# Edits to a nanobody against an MmcQ/YjbR family protein

Target, an MmcQ/YjbR family DNA-binding protein from a Clostridiales bacterium (possibly one domain of it): MNPQEILDYCLTKPGAYLECPFGPEPICARVEGRIFAQVYPSRGWVTLKCEPVQGIIWREQYPQAVRHGYHCPLVQQPYNNTIHLDGMVENGLLLEMIRHSYNRALASLNRTARARVEKGDTAE

Starting binder, a nanobody (VHH): EVQLVESGGGLVQAGGSLRLFCAASGFNVRSNSMAWLRQAPGKRREWVALIFSSGLAPYADSVKDRFTISRDNAKNTVSLQMNSLKPEDTAIYFCARDASLTSRLWGQGTQVTVSS

A model of the two together, with the target as the first chain:
């Protein structure tokens, strides 16, 4: 998958929207203000949230393509991976990683915010 | 200039099948991500299926393994094969050039009604 395809898939998620809060990249996919994907088109990378144990499994399975989150503070490193879009991670698993990240972002929302996403009351 | 026309909807019993079609004009489906969205009465629009120009096709969990999106570049059409239909699949189905739920819809959609 290329960076544009990653962004297109992110937008399939309920309440998802794109912003560039840091300049032309990363392009960030957000839900209720929570970032769930950071896409670096010029580098061919995407940073995604992960459950810590699952994140370790993916880094061990793809030690060259899946790395600790780019520009990730030490306390956040267990919860973020940067995936290199070099073809080593097959497309089906990459979609699973995006779903996983989105679900973790949802889980971090308070009940009111999560209910807005589930009912479709998210900002447009 | 851009136009999408959905067709193939109708009334079907639960467990049945339908095939939806989307005719595109003003652009080539070959070079674009194409999507099916749906909106049930009283609910917000939701994404159903996406097909990338590469042919990779992700699906919403609620329709995975029952629905298949495909593209015919020669006819400039996108289709959605819907199998094992459930009453919960009742909605107006829209074809779209991207998967964004806030983007402009170019067509009027096609109604699918699944009776129990």
């Amino acid at each position: 998958m290329n960076p544009q395809e990653i962004l297109d898939y992110c937008l399939t998620k309920p309440g998802a929207y794109l912003e560039c809060p840091f300049g032309p990249e990363p392009i960030c996919a957000r839900v209720e203000g929570r970032i769930f994907a950071q896409v670096y088109p010029s580098r061919g990378w995407v940073t995604l949230k992960c459950e810590p144990v699952q994140g370790i499994i993916w880094r061990e399975q793809y030690p060259q393509a899946v790395r600790h989150g780019y520009h990730c503070p030490l306390v956040q490193q267990p919860y973020n991976n940067t995936i290199h879009l070099d073809g080593m991670v097959e497309n089906g698993l990459l979609l699973e990683m995006i779903r996983h990240s989105y679900n973790r972002a949802l889980a971090s929302l308070n009940r009111t915010a999560r209910a807005r996403v589930e009912k479709g009351d998210t900002a447009e | 200039e851009v136009q999408l026309v959905e067709s193939g909807g109708g009334l079907v019993q639960a467990g049945g099948s339908l095939r939806l079609f989307c005719a595109a004009s003003g652009f080539n489906v070959r070079s674009n991500s194409m999507a099916w969205l749906r909106q049930a009465p009283g609910k917000r629009r939701e994404w159903v299926a996406l097909i990338f120009s590469s042919g990779l096709a992700p699906y919403a969990d609620s329709v995975k393994d029952r629905f298949t999106i495909s593209r015919d570049n020669a006819k400039n059409t996108v289709s959605l094969q819907m199998n094992s239909l459930k009453p919960e699949d009742t909605a107006i189905y829209f074809c779209a050039r991207d998967a964004s739920l806030t983007s402009r819809l170019w067509g009027q959609g096609t109604q699918v009604t699944v009776s129990s």

The site centres on the target's N-terminal helix, which carries Gln4, Glu5, Asp8, Tyr9, Leu11 and Thr12. Around it lie Met1, helical Asn91 and Leu95, strand and loop residues, and the C-terminal tail. Numbering is sequential along each chain and follows no antibody scheme.

In the starting binder, Ser33 of CDR1 hydrogen-bonds to target Asp8. In CDR2, Leu50 rests against target Asp8, Phe52 against Met1 and Glu5, Leu56 against Met1 and Asn91, and Pro58 against Tyr9 and Leu95. Framework Trp47 meets target Thr12, and framework Arg44 reaches the tail.

Nothing here was measured: all structures and effects on binding are computed. Each trial edits the baseline, the best binder up to that point, and is compared with it.

## Trial 1: Phe52 to Leu, Pro58 to Lys

With these two CDR2 edits, the binder may well bind the target less avidly, by prediction. The variant has no reliable pose, so its contacts are unknown. Leucine offers target Met1 and Glu5 less surface than phenylalanine, while lysine brings a flexible, charged chain to Tyr9 and Leu95. Either could be responsible, and the starting design remains the baseline.

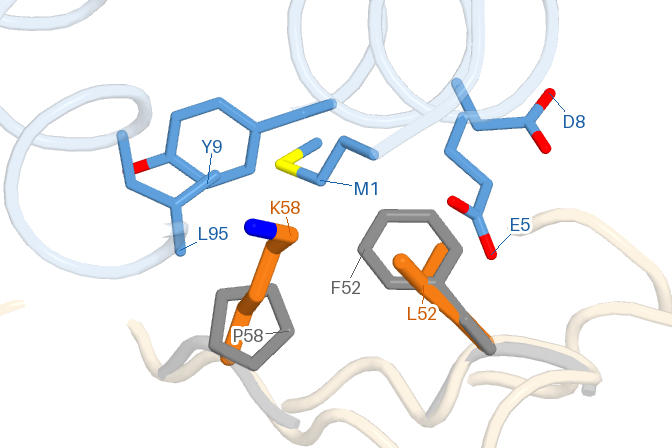
Phe52 to Leu and Pro58 to Lys, overlaid on the earlier pose near target Met1, Glu5, Tyr9 and Leu95, with old side chains gray, new ones orange and target residues blue. Dashes in these pictures mark polar contacts in a single prediction; the text goes by what most predictions agree on, which may be fewer bonds.

## Trial 2: Asp98 to Met, Leu101 to Phe

The predicted verdict on these CDR3 edits is greatly improved binding. Neither original residue touches the target consistently. Met98 now lies against target Asp8, and Phe101 against Leu18, Cys20 and Ile27. Elsewhere, binder Ser33 adds packing on target Asp8, Leu50 meets Tyr9, and Arg104 hydrogen-bonds to the Leu11 backbone.

Methionine removes a negative charge near an acidic helix, and the aromatic ring covers a hydrophobic patch. Both plausibly help, though their shares cannot be separated. Both are carried forward.

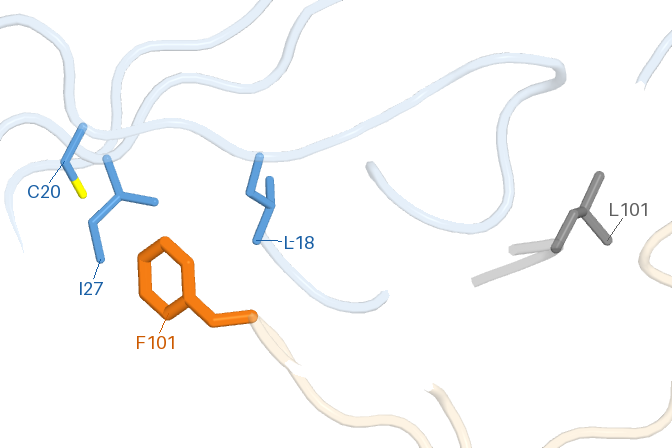
Leu101 to Phe beside target Leu18, Cys20 and Ile27, with the old binder overlaid on the new pose.

## Trial 3: Phe101 to Leu, Arg104 to Leu

Carrying leucine at both CDR3 positions, the binder is predicted to be far weaker than the baseline. No dependable pose emerges. The edits remove the ring that covers target Leu18, Cys20 and Ile27, along with the side chain that bonds to the Leu11 backbone. CDR3 may thus lose its hold in both places. The baseline stays.

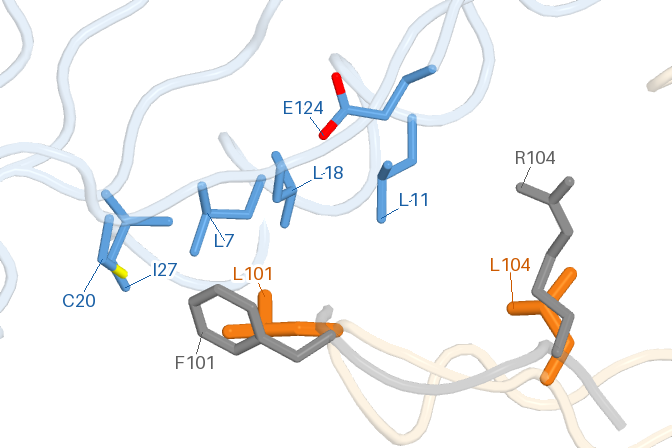
Phe101 to Leu and Arg104 to Leu near target Leu11, Leu18, Cys20 and Ile27.

## Trial 4: Phe52 to Arg, Phe101 to Trp

With Arg52 and Trp101 in place, modelled binding is much weaker than for the baseline. The variant cannot be placed with confidence. Arginine might pair with target Glu5, but it gives up the phenyl ring against Met1. Tryptophan remains aromatic, yet may be too bulky for the Leu18, Cys20 and Ile27 patch. Neither is kept.

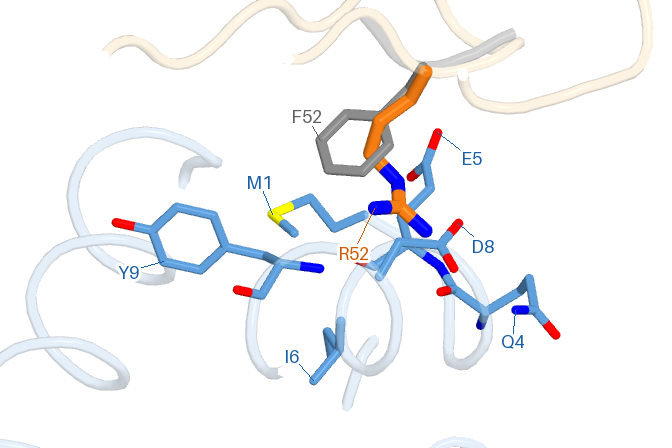
Phe52 to Arg, overlaid on the earlier pose near target Met1, Glu5 and Asp8.

## Trial 5: Pro58 to Gly, Arg104 to Asn

Against the baseline, this double variant loses heavily on predicted affinity. Its pose is uncertain. Glycine has no side chain to replace proline against target Tyr9, and it may loosen CDR2. Asparagine can donate hydrogen bonds but is perhaps too short to reach the Leu11 backbone as arginine does. Both edits are dropped.

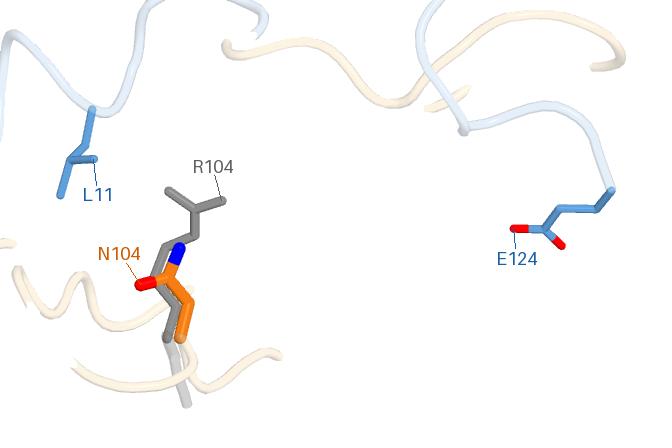
Arg104 to Asn near target Leu11 and Glu124.

## Trial 6: Leu50 to Ile, Ser54 to Asp, Pro58 to Gly

With these three CDR2 edits, the binder may well bind far less avidly, according to the model. Ile50 keeps leucine's contact with target Tyr9 and adds Asp8. Asp54, however, replaces serine's hydrogen bond to target Glu5 with a nearby like charge, and Gly58 leaves Tyr9 and only grazes Leu95.

Binder Arg45 gains a hydrogen bond to the target's Asp121 backbone, and Met98 reaches Thr12. Repulsion and the missing proline probably outweigh these gains. The baseline is unchanged.

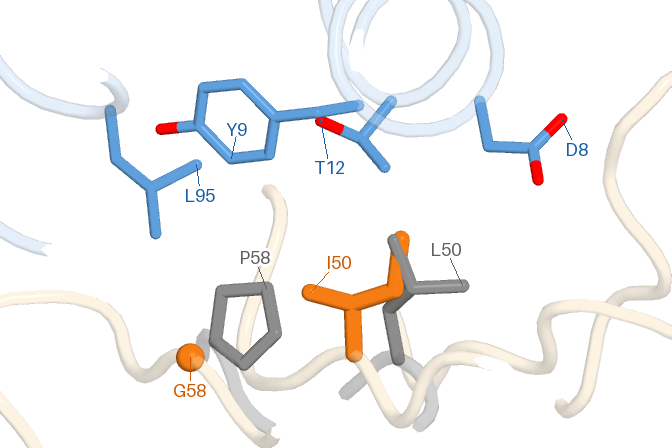
Leu50 to Ile and Pro58 to Gly beside target Asp8, Tyr9 and Leu95.

## Trial 7: Asn32 to Tyr, Leu56 to Phe

The computed verdict on Tyr32 with Phe56 is improved binding. Position 32, in CDR1, makes no lasting contact before or after. In CDR2, Phe56 retains leucine's contacts with target Met1 and Asn91 and extends to Leu95. Broader hydrophobic coverage is the likelier explanation, although an indirect effect of Tyr32 cannot be excluded. The pair enters the baseline.

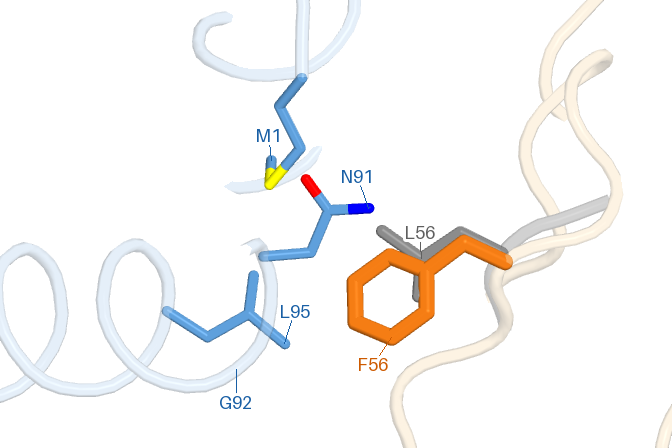
Leu56 to Phe beside target Met1, Asn91 and Leu95.

## Trial 8: Ser100 to Pro, Phe101 to Ile, Arg104 to Ala

Carrying these CDR3 edits, the binder is expected to be far weaker than the baseline. Pro100 cannot make serine's hydrogen bond to target Gln4 and only skims Gln4, Leu11 and Leu18. Ile101 loses the Leu18, Cys20 and Ile27 patch, and Ala104 loses what is, in this baseline, a faint touch on Leu11. Binder Ser54 also lets go of target Glu5.

The branched side chain at 101 seems a poor substitute for the ring, but proline may also reshape the loop. None of the edits is kept.

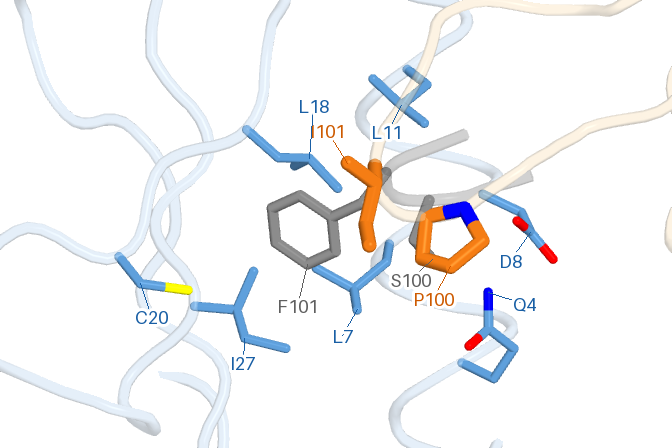
Ser100 to Pro and Phe101 to Ile near target Gln4, Leu18, Cys20 and Ile27.

## Trial 9: Phe56 to Leu, Pro58 to Tyr

With Leu56 and Tyr58 in place, predicted binding is much weaker than for the baseline. No convincing pose is found. Both replaced residues touch target Leu95, with Phe56 also on Met1 and Asn91, and Pro58 on Tyr9. Earlier designs dock with Leu56, so suspicion falls more on tyrosine, which may crowd the space that proline fills. The baseline holds.

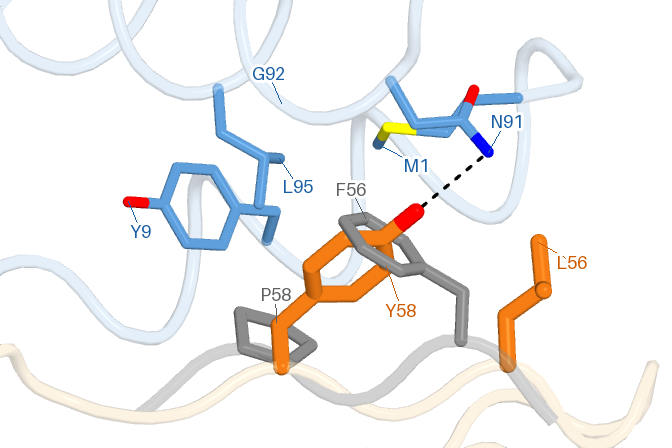
Phe56 to Leu and Pro58 to Tyr near target Met1, Tyr9, Asn91 and Leu95.

## Trial 10: Pro58 to Met, Ala99 to Val

Against the baseline, the Met58 and Val99 variant loses by a wide margin on computed affinity. Its placement is unresolved. Methionine is nonpolar enough for target Tyr9 and Leu95 but lacks proline's compact, rigid shape. Ala99 only brushes target Leu11, and a branched valine might disturb CDR3. Neither edit is adopted.

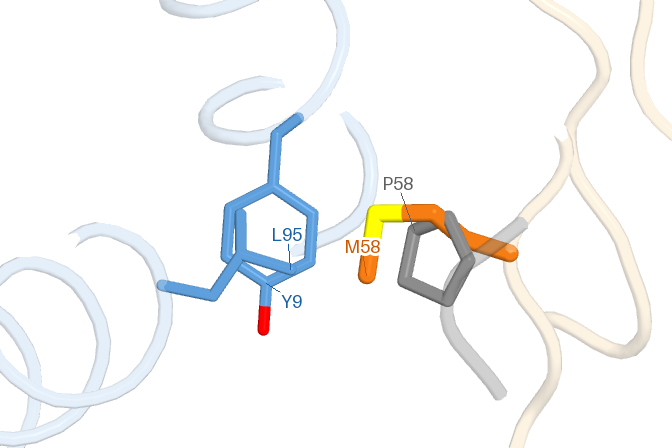
Pro58 to Met near target Tyr9 and Leu95.

## Trial 11: Phe52 to Leu, Pro58 to Ser, Ser100 to Asp

With these three edits, the binder may well be much less avid, the prediction suggests. Leu52 still rests on target Met1 and Glu5, and the backbone of binder Ser54 gains a hydrogen bond to Glu5. Ser58, though, retains only marginal contact with target Tyr9 and Leu95, and Asp100 loses the hydrogen bond to Gln4.

The contacts point more to positions 58 and 100 than to 52. The added negative charge may also suit the acidic helix poorly. The baseline is retained.

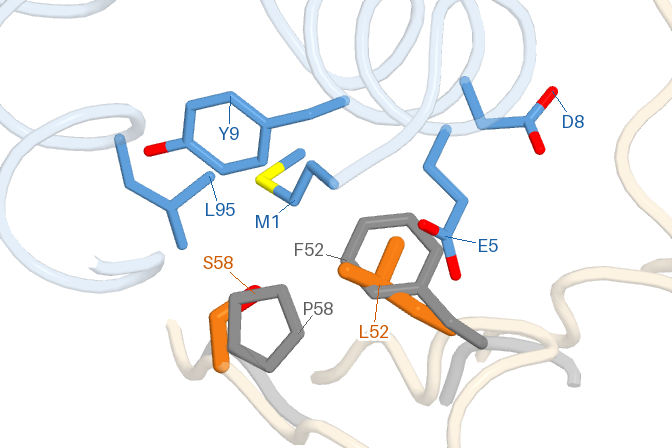
Phe52 to Leu and Pro58 to Ser beside target Met1, Glu5, Tyr9 and Leu95.

## Trial 12: Phe52 to Glu, Ser103 to Asn

The modelled verdict on Glu52 with Asn103 is sharply reduced binding. The variant yields no trustworthy pose. Ser103, in CDR3, has no regular target contact to lose, whereas Phe52 lies on target Met1 and Glu5. A carboxylate there would sacrifice nonpolar packing and could repel Glu5, making it the likelier cause. Both edits are discarded.

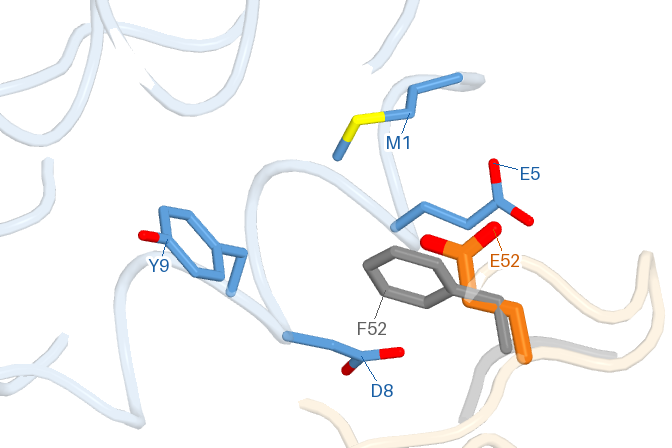
Phe52 to Glu, overlaid on the earlier pose near target Met1, Glu5 and Asp8.

## Trial 13: Leu50 to Arg, Phe101 to Tyr

Carrying Arg50 and Tyr101, the binder is probably far weaker than the baseline, as modelled. Its pose cannot be established. Arginine puts a long, charged chain where leucine fits against target Tyr9. Tyrosine keeps the ring but brings a hydroxyl to the nonpolar Leu18, Cys20 and Ile27 patch. Either could be costly, and the baseline stays.

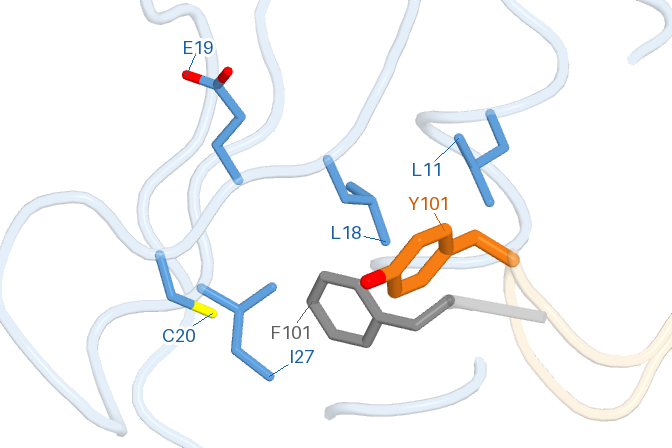
Phe101 to Tyr near target Leu18, Cys20 and Ile27.

## Trial 14: Val29 to Ile, Arg30 to Ser, Ser31 to Gly

With these CDR1 edits in place, predicted binding is stronger than for the baseline. None of the positions touches the target steadily, before or after, and binder Arg44 loses its packing on target Lys119. The contacts therefore do not explain the gain, which might reflect a change in loop shape or flexibility. All three are carried forward.

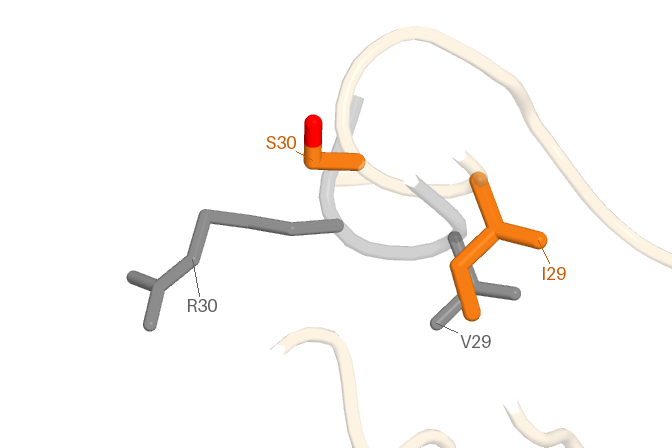
Val29 to Ile and Arg30 to Ser, with no target residue close enough to be drawn.

## Trial 15: Phe52 to Arg, Phe56 to Gln

Against the baseline, the Arg52 and Gln56 variant loses badly on expected affinity. No well-defined pose results. Both CDR2 rings lie against target Met1, with Phe52 also on Glu5 and Phe56 on Asn91 and Leu95. Polar replacements probably strip this patch of its nonpolar cover, and any attraction between arginine and Glu5 appears insufficient. Both phenylalanines stay.

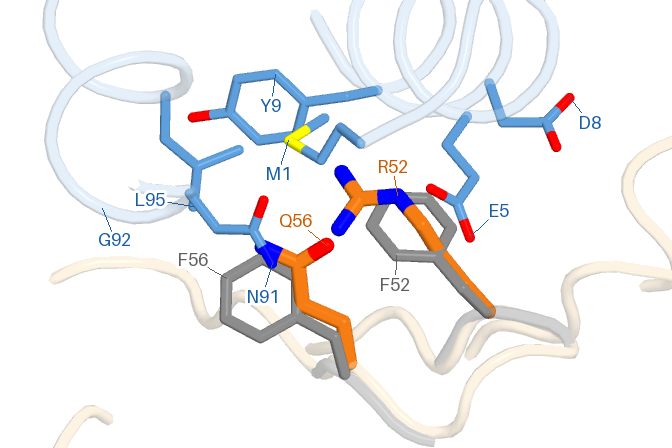
Phe52 to Arg and Phe56 to Gln, overlaid on the earlier pose near target Met1, Glu5, Asn91 and Leu95.

## Trial 16: Ser54 to Thr, Arg104 to Ser

With Thr54 and Ser104, the binder may well bind less avidly, by computation. Threonine keeps a hydroxyl and preserves the hydrogen bond to target Glu5. The short Ser104 loses arginine's bond to the Leu11 backbone and makes no steady contact of its own. That loss is the more evident explanation, though it is not tested alone. The baseline is unchanged.

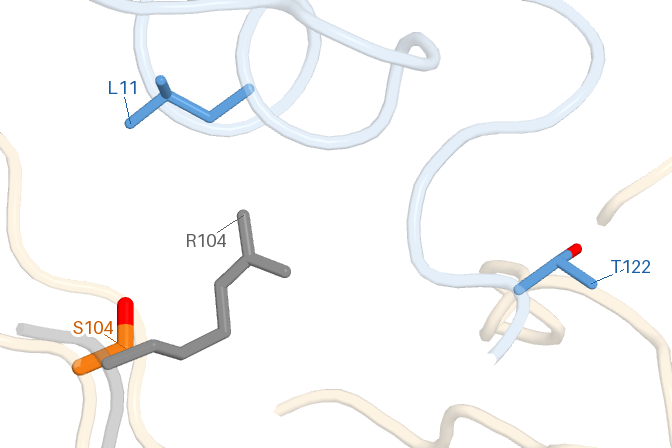
Arg104 to Ser near target Leu11 and Thr122.

## Trial 17: Phe56 to Leu, Ala99 to Phe, Phe101 to Met

The predicted verdict on these three edits is reduced binding. Leu56 keeps target Met1 and Asn91 but loses Leu95, and Met101 keeps Leu18 and Ile27 but loses Cys20. Phe99, despite its size, only grazes Gln4, Asp8 and the Leu11 that alanine already brushes. Binder Arg44 also leaves target Pro14.

The aliphatic replacements seem to cover their patches less fully, and the new ring apparently does not compensate. The edits are not kept.

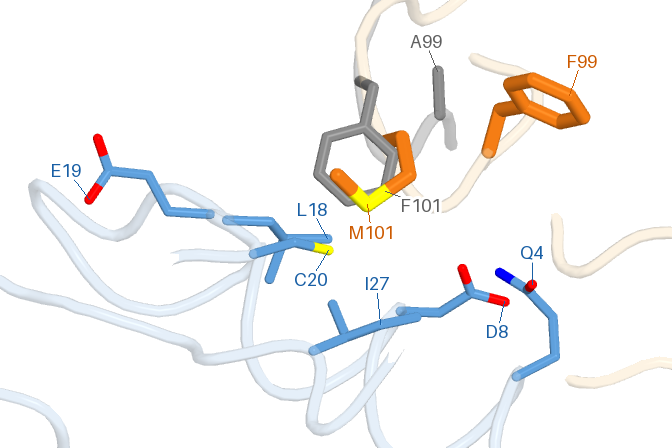
Phe101 to Met and Ala99 to Phe near target Gln4, Asp8, Leu18, Cys20 and Ile27.

## The best design and what the target favors

The best design comes from trial 14 and is predicted to bind far better than the start, with a confidently modelled interface. It combines Ile29, Ser30, Gly31, Tyr32, Phe56, Met98 and Phe101.

Final sequence: EVQLVESGGGLVQAGGSLRLFCAASGFNISGYSMAWLRQAPGKRREWVALIFSSGFAPYADSVKDRFTISRDNAKNTVSLQMNSLKPEDTAIYFCARMASFTSRLWGQGTQVTVSS

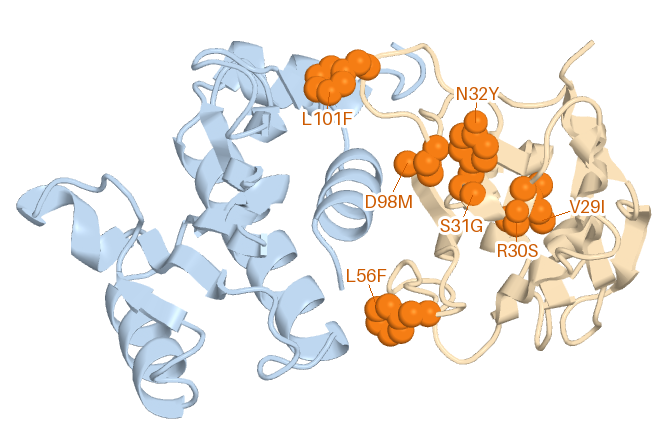
The final complex, with the target pale blue, the binder pale orange and side chains that differ from the start shown as orange spheres.

Every trial combines edits, so preferences at single positions are inferred. The predictions favor hydrophobic cover on both sides of the target's N-terminal helix. On one side, binder Phe52 and Phe56 share target Met1, while compact Pro58 fits against Tyr9 and Leu95. On the other, Phe101 spans target Leu18, Cys20 and Ile27. Along the helix, nonpolar Trp47, Leu50 and Met98 together cover target Asp8, Tyr9, Leu11 and Thr12.

Small hydroxyl side chains suit the helix's polar groups: binder Ser33 bonds to target Asp8, Ser54 to Glu5 and Ser100 to Gln4. Long Arg104 reaches the target's Leu11 backbone, and framework Arg44 and Trp106 meet the tail.

The predictions disfavor acidic residues facing this helix, charged or polar replacements at binder positions 50, 52 and 56, and shorter side chains at 104. No variant that replaces Pro58 or Phe101 improves on its baseline, even when the substitute is hydrophobic, so the predictions favor keeping both.